Side-chain preferences of a minibinder against a lipocalin-like protein from Cytophagales

The surface covered by the binder was a largely helical stretch of the target, together with neighbouring strands and loops. The target was a lipocalin-like domain-containing protein from Cytophagales, and the binder was a 63-residue minibinder that met it through its second and third helices and terminal loop.

Target sequence: MLEKFKYILLVILVITLASCESKSKKLEGKWIGKSLSSPILEKNIKSFPKSVADVVRKQQDSTIQLKVDSMYVEFEIKNYEGTKGILYTNVYTTKEVVLWQYLEEESQIRLYEPDKKDRYWNVLEFIDESLIVEMNDGENNWKMSFVRDKTINKDLKLTQK

Starting binder sequence: MSKLEELKKKLEEEVEKKRGKEASDELKEVFSLIREEFKDASEDEQIKKVRIAIRNFFPDLER

Predicted complex (target, then binder):
């Protein structure tokens, strides 16, 4: 009867959808900092008279630029679907190695490790060589922009020769 | 020494230690401008502006 045919088609559709790779597979590799901003920092600057705001902005921009110049994230994929793996980063104040998981429905990257609170990055843009994420640390809503690092370290190949 | 002046001195010393004299001197300039621009405001309001300024000076991501 038609019920068996519909069931078979549904199973085929489910299998086809389950075998699709996640777009998060393209996260793999190293990304280097491009820019860093926060709406709260802009709000704070606007709360000052121009004389104060100008000096504060100068120092803020210098501090942010130093952070951006060294900022990186590196994704390793550890599952078939390309949704989980190891993240190497210095975005927070210390170099760290954590687990990552892409949450497709939420468009989020979950950063986690045993016995610690999960952290979440909202993916705002993920196109070709540009990655823009948003992270809320309780006080600031940071917008972090990265570009793909195309510089491949070939030292291992050179030392082998 | 008032709470405001004690806070400014502590912050200036900490910044000089961590970031050097040039950064501390820029912070002193900002604190002087805050005093002038907010001279009619309460001490608590000036303390608030000092705390906002230092946060913007050294923005940091927190876990």
């Amino acid at each position: 009867m038609l019920e068996k045919f519909k069931y078979i088609l549904l199973v085929i559709l489910v299998i086809t959808l389950a075998s699709c790779e996640s777009k998060s597979k393209k996260l793999e590799g190293k990304w280097i900092g491009k820019s860093l901003s926060s709406p709260i920092l802009e709000k704070n600057i606007k709360s000052f008279p121009k004389s104060v705001a100008d000096v504060v902005r100068k120092q803020q921009d210098s501090t942010i630029q130093l952070k951006v110049d060294s900022m990186y994230v590196e994704f390793e994929i550890k599952n078939y679907e390309g949704t989980k793996g190891i993240l190497y980063t210095n975005v927070y104040t210390t170099k760290e190695v954590v687990l990552w998981q892409y949450l497709e429905e939420e468009s989020q990257i979950r950063l986690y490790e045993p016995d610690k609170k999960d952290r979440y990055w909202n993916v705002l843009e993920f196109i070709d060589e540009s990655l823009i994420v948003e992270m809320n640390d309780g006080e600031n809503n940071w917008k972090m922009s990265f570009v793909r690092d195309k510089t491949i370290n070939k030292d291992l190949k050179l030392t082998q020769k | 020494m008032s709470k405001l002046e004690e806070l400014k001195k502590k912050l200036e010393e900490e910044v000089e230690k961590k970031r050097g004299k040039e950064a501390s001197d820029e912070l002193k300039e900002v604190f002087s401008l805050i005093r002038e621009e907010f001279k009619d405001a309460s001490e608590d309001e000036q303390i608030k502006k000092v705390r906002i300024a230092i946060r913007n000076f050294f923005p940091d991501l927190e876990r």

All structures and binding effects described here were computed, and would need confirming by experiment. Each design carried one mutation in the binder and was compared with the baseline, the best design up to that point.

The predicted binding outcome for leucine 33 to phenylalanine, relative to the starting design, was a large loss. Leu33, in the second helix, had rested against target Val52, whereas the mutant could not be placed on the target with confidence. The aromatic ring was possibly too bulky for this site.

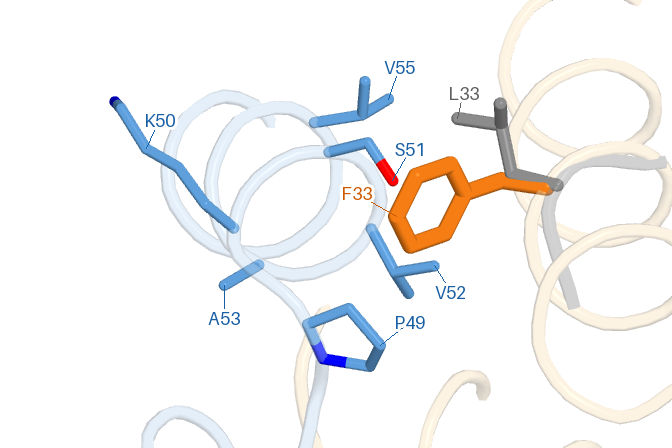
Leucine 33 to phenylalanine, overlaid on the baseline pose near target Ser51 and Val52, with the old side chain gray, the new one orange and target residues blue. In every panel, a dashed line is a polar contact in that particular model; the text goes by what most predictions agree on, which may be fewer bonds.

Isoleucine 52 to tyrosine amounted to a major predicted setback. From the third helix, Ile52 had lain against target Asn44 and Phe48. No reliable binding arrangement emerged with tyrosine, suggesting that a long ring with a polar tip could not substitute for the compact aliphatic group.

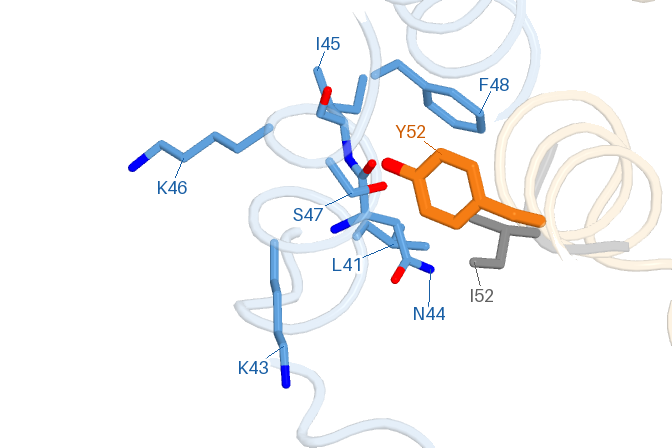
Isoleucine 52 to tyrosine, overlaid on the baseline pose near target Asn44 and Phe48.

With phenylalanine 38 to tyrosine, modelled binding was essentially unaffected. The ring, on the second helix, kept its contacts with target Phe48 and Pro49, and the new hydroxyl hydrogen-bonded to the backbone of target Ser47. That bond may only have repaid the cost of removing water from the hydroxyl, and the mutation was not retained.

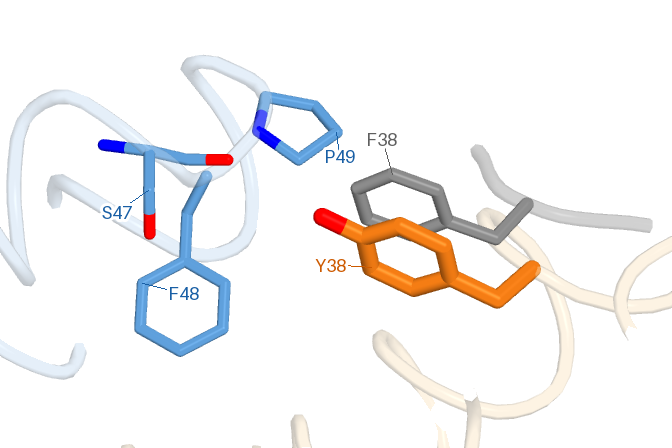
Phenylalanine 38 to tyrosine, with target Ser47, Phe48 and Pro49.

Under lysine 49 to glutamine, the interface was predicted to become much weaker. Lys49, in the third helix, had lain against target Phe48, which glutamine scarcely reached. Binder Ile34 and Phe38 also lost contact with that ring, and binder Phe57 with target Val56, so the penalty may have reflected wider loosening more than the missing lysine contact.

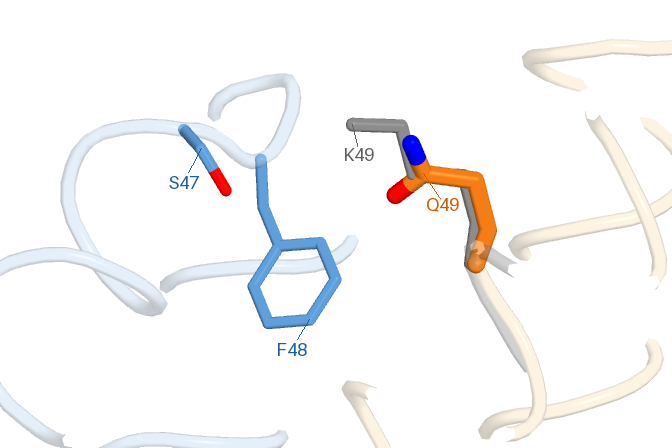
Lysine 49 to glutamine, with target Ser47 and Phe48.

Predicted binding after asparagine 56 to glutamate was far worse than that of the baseline. Asn56, in the third helix, had hydrogen-bonded to the backbone of target Leu41 and to target Asn44 and Gln60, while touching target Val56. The mutant had no dependable pose. An amide both donates and accepts hydrogen bonds, whereas the longer, charged glutamate only accepts them and probably could not sustain this network.

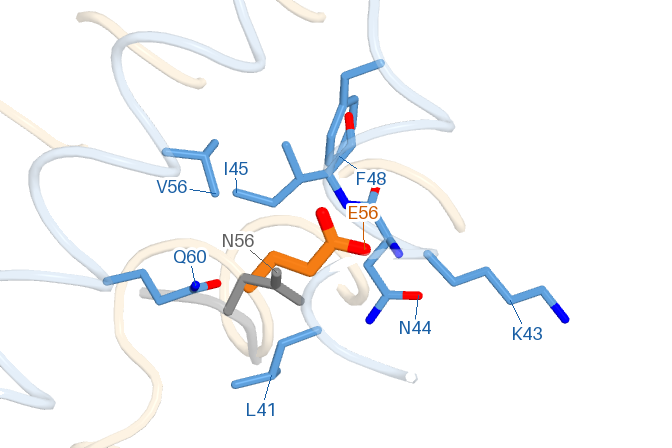
Asparagine 56 to glutamate, overlaid on the baseline pose near target Leu41, Asn44 and Gln60.

The computed outcome for glutamate 37 to arginine was a large loss. Glu37, in the second helix, had leaned on target Pro49 and hydrogen-bonded to target Ser51. Arginine left the binder's position uncertain, perhaps because a longer, positive side chain could not replace the carboxylate as an acceptor for the serine.

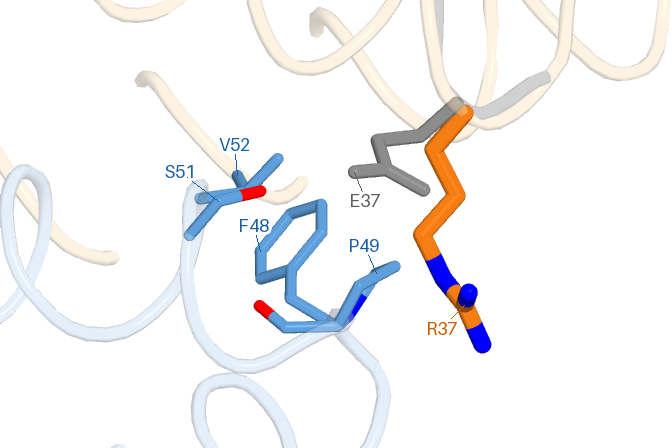
Glutamate 37 to arginine, overlaid on the baseline pose near target Pro49 and Ser51.

Phenylalanine 57 to methionine represented a predicted improvement and became the new baseline. At the end of the third helix, both residues contacted target Val56 and Gln59 and made a backbone hydrogen bond to target Thr63. Elsewhere, contacts were only lost, including the salt bridge from binder Arg55 to target Glu139. The contacts therefore did not explain the gain, although flexible methionine may have fitted more comfortably than a rigid ring.

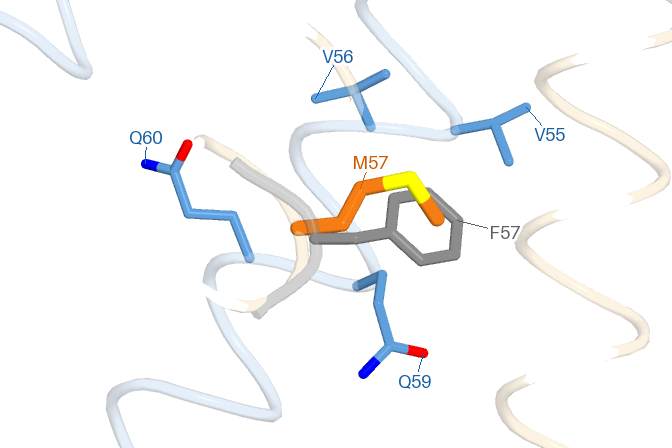
Phenylalanine 57 to methionine, with target Val56 and Gln59.

With glutamate 26 to arginine, predicted binding improved, and this mutation joined Met57 in the baseline. Glu26, in the second helix, had only grazed target Val55, Lys58 and Gln59. Arginine lay along these residues and hydrogen-bonded to Gln59, while binder Arg63 gained a salt bridge to target Glu96. The longer reach apparently outweighed the repulsion expected from the nearby positive charge of Lys58.

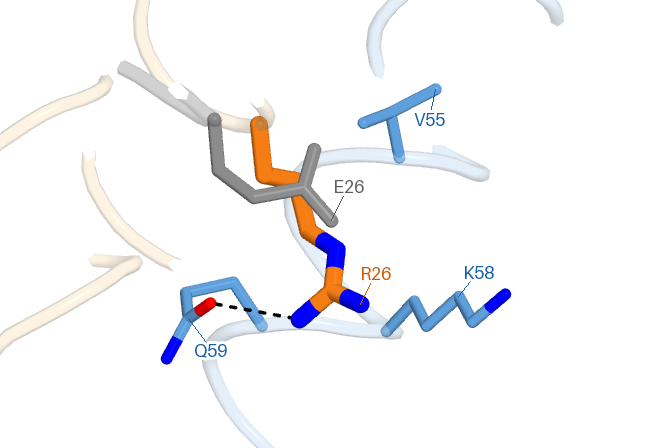
Glutamate 26 to arginine, with target Val55, Lys58 and Gln59.

Under methionine 57 to threonine, the modelled interface became weaker. Threonine kept the contact with target Gln59 and the backbone bond to target Thr63, but no longer reached target Val56, and binder Arg26 lost its hydrogen bond to Gln59. A short, polar side chain seemed less able to cover the hydrophobic valine.

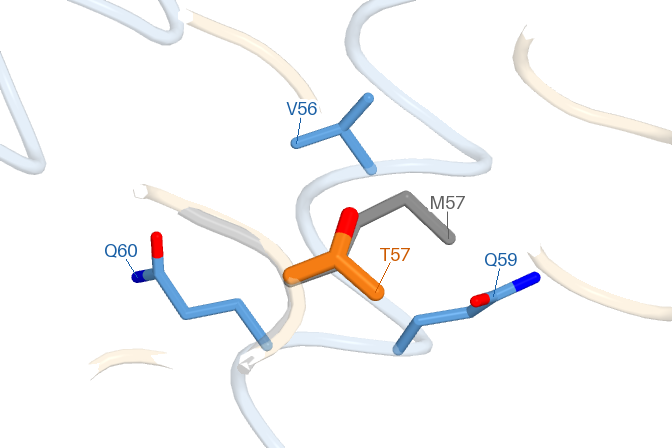
Methionine 57 to threonine, with target Val56 and Gln59.

Predicted binding after aspartate 60 to phenylalanine was on par with that of the baseline, which was kept. Asp60, in the terminal loop, had hardly met target Asp137 and Trp142, whereas the ring settled against target Leu36, Thr63, Lys67 and Trp142. However, binder Pro59 lost target Leu41 and binder Leu61 lost target Val91, so the loop appeared to trade old contacts for new ones.

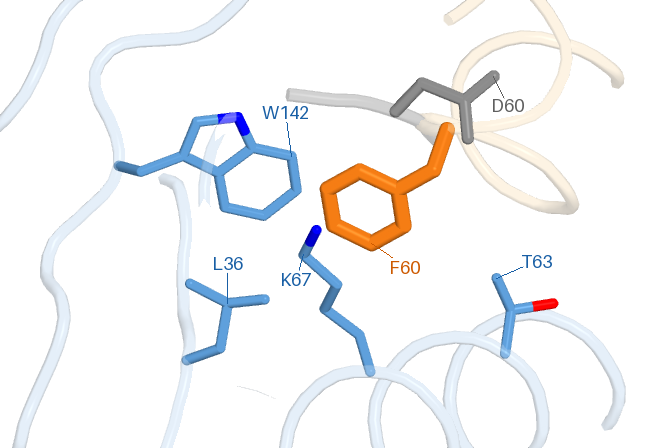
Aspartate 60 to phenylalanine, with target Leu36, Thr63, Lys67 and Trp142.

For glutamate 29 to lysine, the predicted outcome was neither a gain nor a loss, and the baseline stood. Both side chains lay against target Val55 from the second helix. The contact probably depended on their hydrocarbon stems, which would explain the indifference to charge reversal.

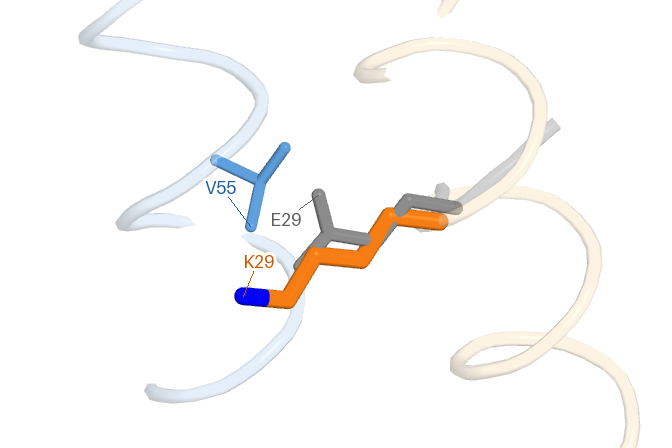
Glutamate 29 to lysine, with target Val55.

Methionine 57 to tryptophan was a severe setback in the predictions. Tryptophan preserved the contacts of methionine and added one with target Val55, but binder Arg26 no longer lay against target Lys58 and Gln59. The large indole may have crowded the arginine aside, showing how a residue could touch more of the target at a neighbour's expense.

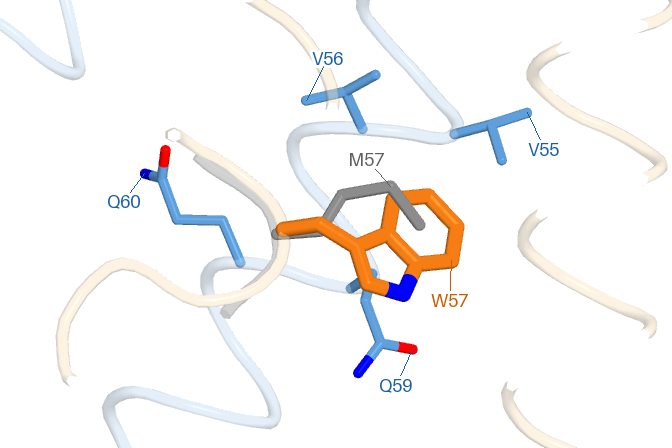
Methionine 57 to tryptophan, with target Val55, Val56 and Gln59.

With leucine 33 to asparagine, computed binding was little changed, and leucine was retained. Asparagine maintained the contacts with target Ser51 and Val52 and added a hydrogen bond to the Ser51 backbone. Taken with the phenylalanine design, albeit on a different baseline, this suggested that size mattered more here than polarity.

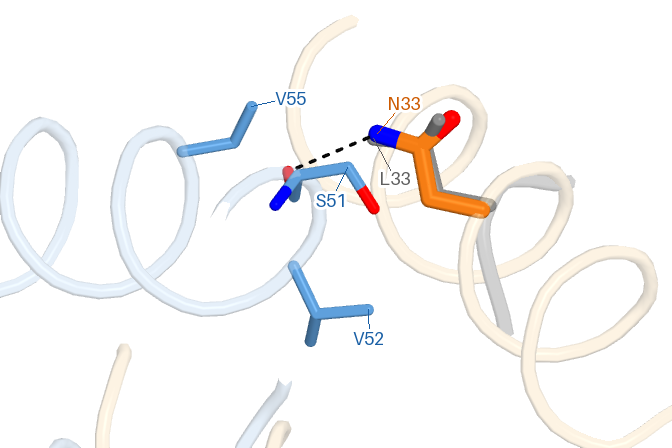
Leucine 33 to asparagine, with target Ser51 and Val52.

Under lysine 49 to alanine, the predicted interface became neither stronger nor weaker, and the baseline was unchanged. Like glutamine, alanine almost lost touch with target Phe48, but this time the surrounding contacts survived. The lysine contact thus seemed dispensable. Why the two replacements differed remained unclear, although they were made on different baselines and alanine favors helices more strongly.

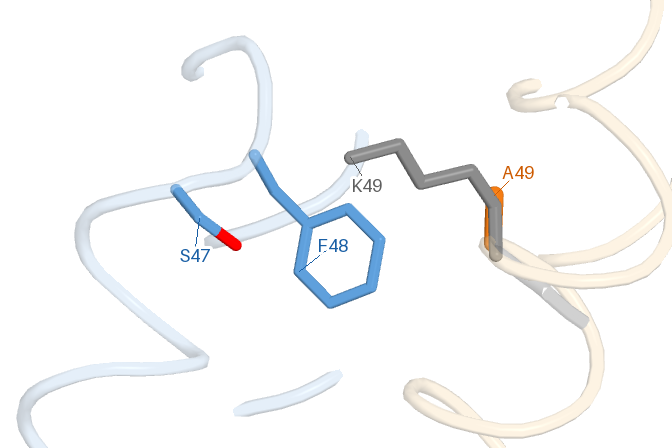
Lysine 49 to alanine, with target Ser47 and Phe48.

Modelled binding after methionine 57 to glycine was far worse than that of the baseline. Glycine made backbone hydrogen bonds to target Gln59 and Thr63 but had no side chain to cover target Val56. Binder Val30 also lost Val56, and binder Pro59 lost target Leu41 and Trp142. An unfilled space and a more flexible backbone plausibly loosened the region.

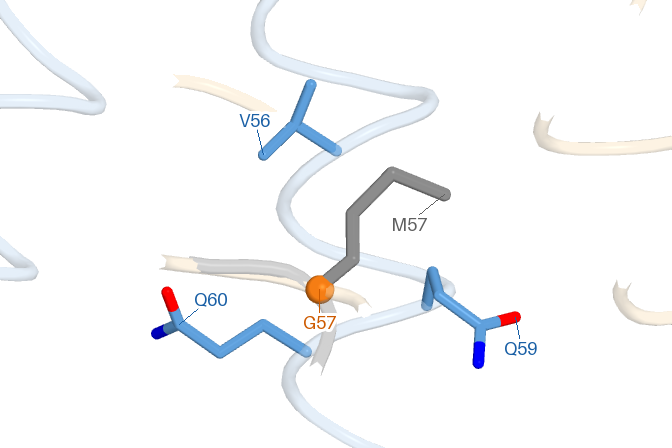
Methionine 57 to glycine, with target Val56 and Gln59.

The predicted outcome for glutamate 62 to leucine was an even trade, and it was not adopted. Glu62, in the terminal loop, had made a backbone hydrogen bond to target Asp137, whereas leucine lay against target Thr63, Ile64 and Lys67. The new packing may have been offset by losing that bond and the salt bridge from binder Arg63 to target Glu96.

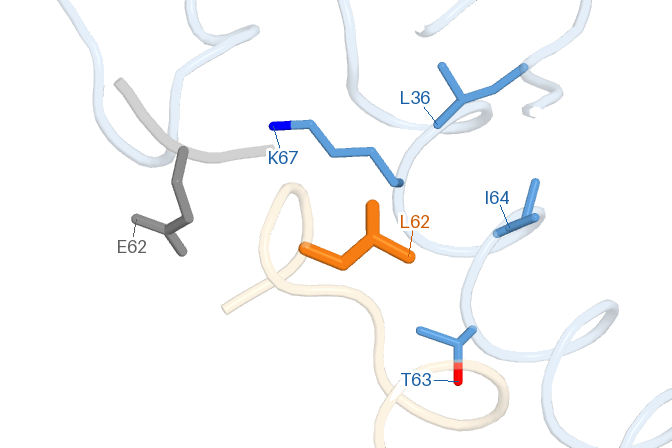
Glutamate 62 to leucine, with the baseline binder overlaid on the new pose near target Thr63, Ile64 and Lys67.

Proline 59 to alanine was a neutral change in the predictions and was not carried forward. Alanine, at this loop position, kept the contacts with target Leu41 and Trp142 but lost target Thr63, while binder Asp60 gained a salt bridge to target Lys67. A small nonpolar group appeared sufficient without the rigidity of proline.

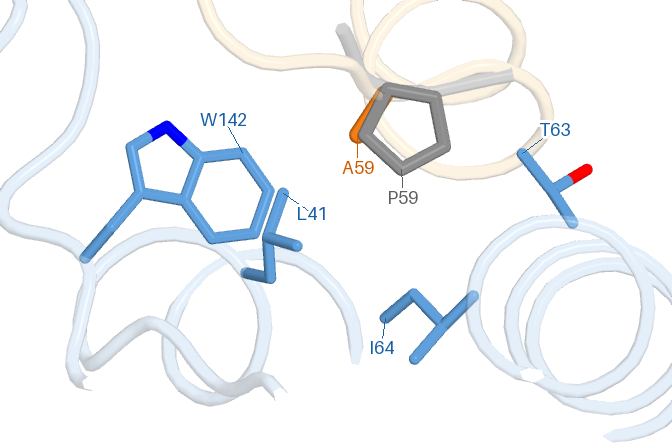
Proline 59 to alanine, with target Leu41, Thr63 and Trp142.

With valine 30 to arginine, predicted binding suffered greatly. Val30, in the second helix, had nestled against target Val55 and Val56, and the mutant yielded no trustworthy complex. A long, charged side chain was probably hard to bury in this close hydrophobic contact.

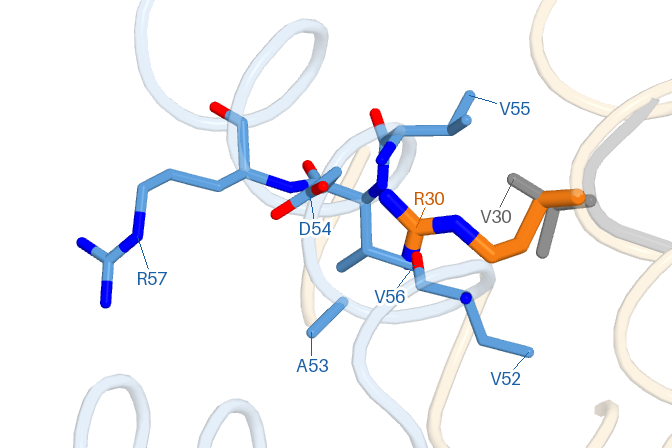
Valine 30 to arginine, overlaid on the baseline pose near target Val55 and Val56.

Under arginine 55 to lysine, the modelled interface kept about the same strength, and arginine stayed. Either residue formed a salt bridge from the third helix to target Glu139, suggesting that the two positive groups were interchangeable.

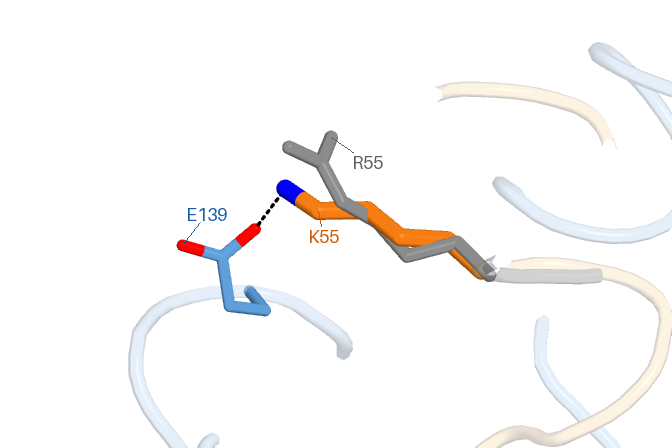
Arginine 55 to lysine, with target Glu139.

The best design overall combined phenylalanine 57 to methionine with glutamate 26 to arginine. Its interface was modelled with confidence, and its predicted binding was far better than that of the starting design.

Final binder sequence: MSKLEELKKKLEEEVEKKRGKEASDRLKEVFSLIREEFKDASEDEQIKKVRIAIRNMFPDLER

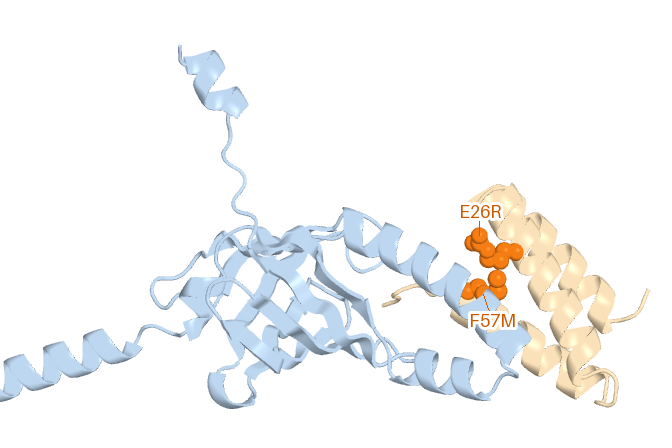
The final complex, with the target pale blue, the binder pale orange and the side chains differing from the start as orange spheres.

Taken together, the predictions favored close, moderately sized packing along the target's helical surface from Leu41 to Thr63. On the binder, this meant compact aliphatic residues at positions 30 and 52, leucine or asparagine at 33, a ring at 38 against target Phe48 and Pro49, and methionine at 57 over target Val56. The favored polar contacts came from binder Asn56 to target Leu41, Asn44 and Gln60, binder Glu37 to target Ser51, and binder Arg26 to target Gln59. Binder positions 29, 59, 60 and 62 tolerated the replacements tried, and 55 accepted either positive residue. The predictions disfavored aromatic bulk at binder positions 33, 52 and 57, threonine or glycine at 57, arginine at 30 or 37, glutamate at 56 and, less explicably, glutamine at 49.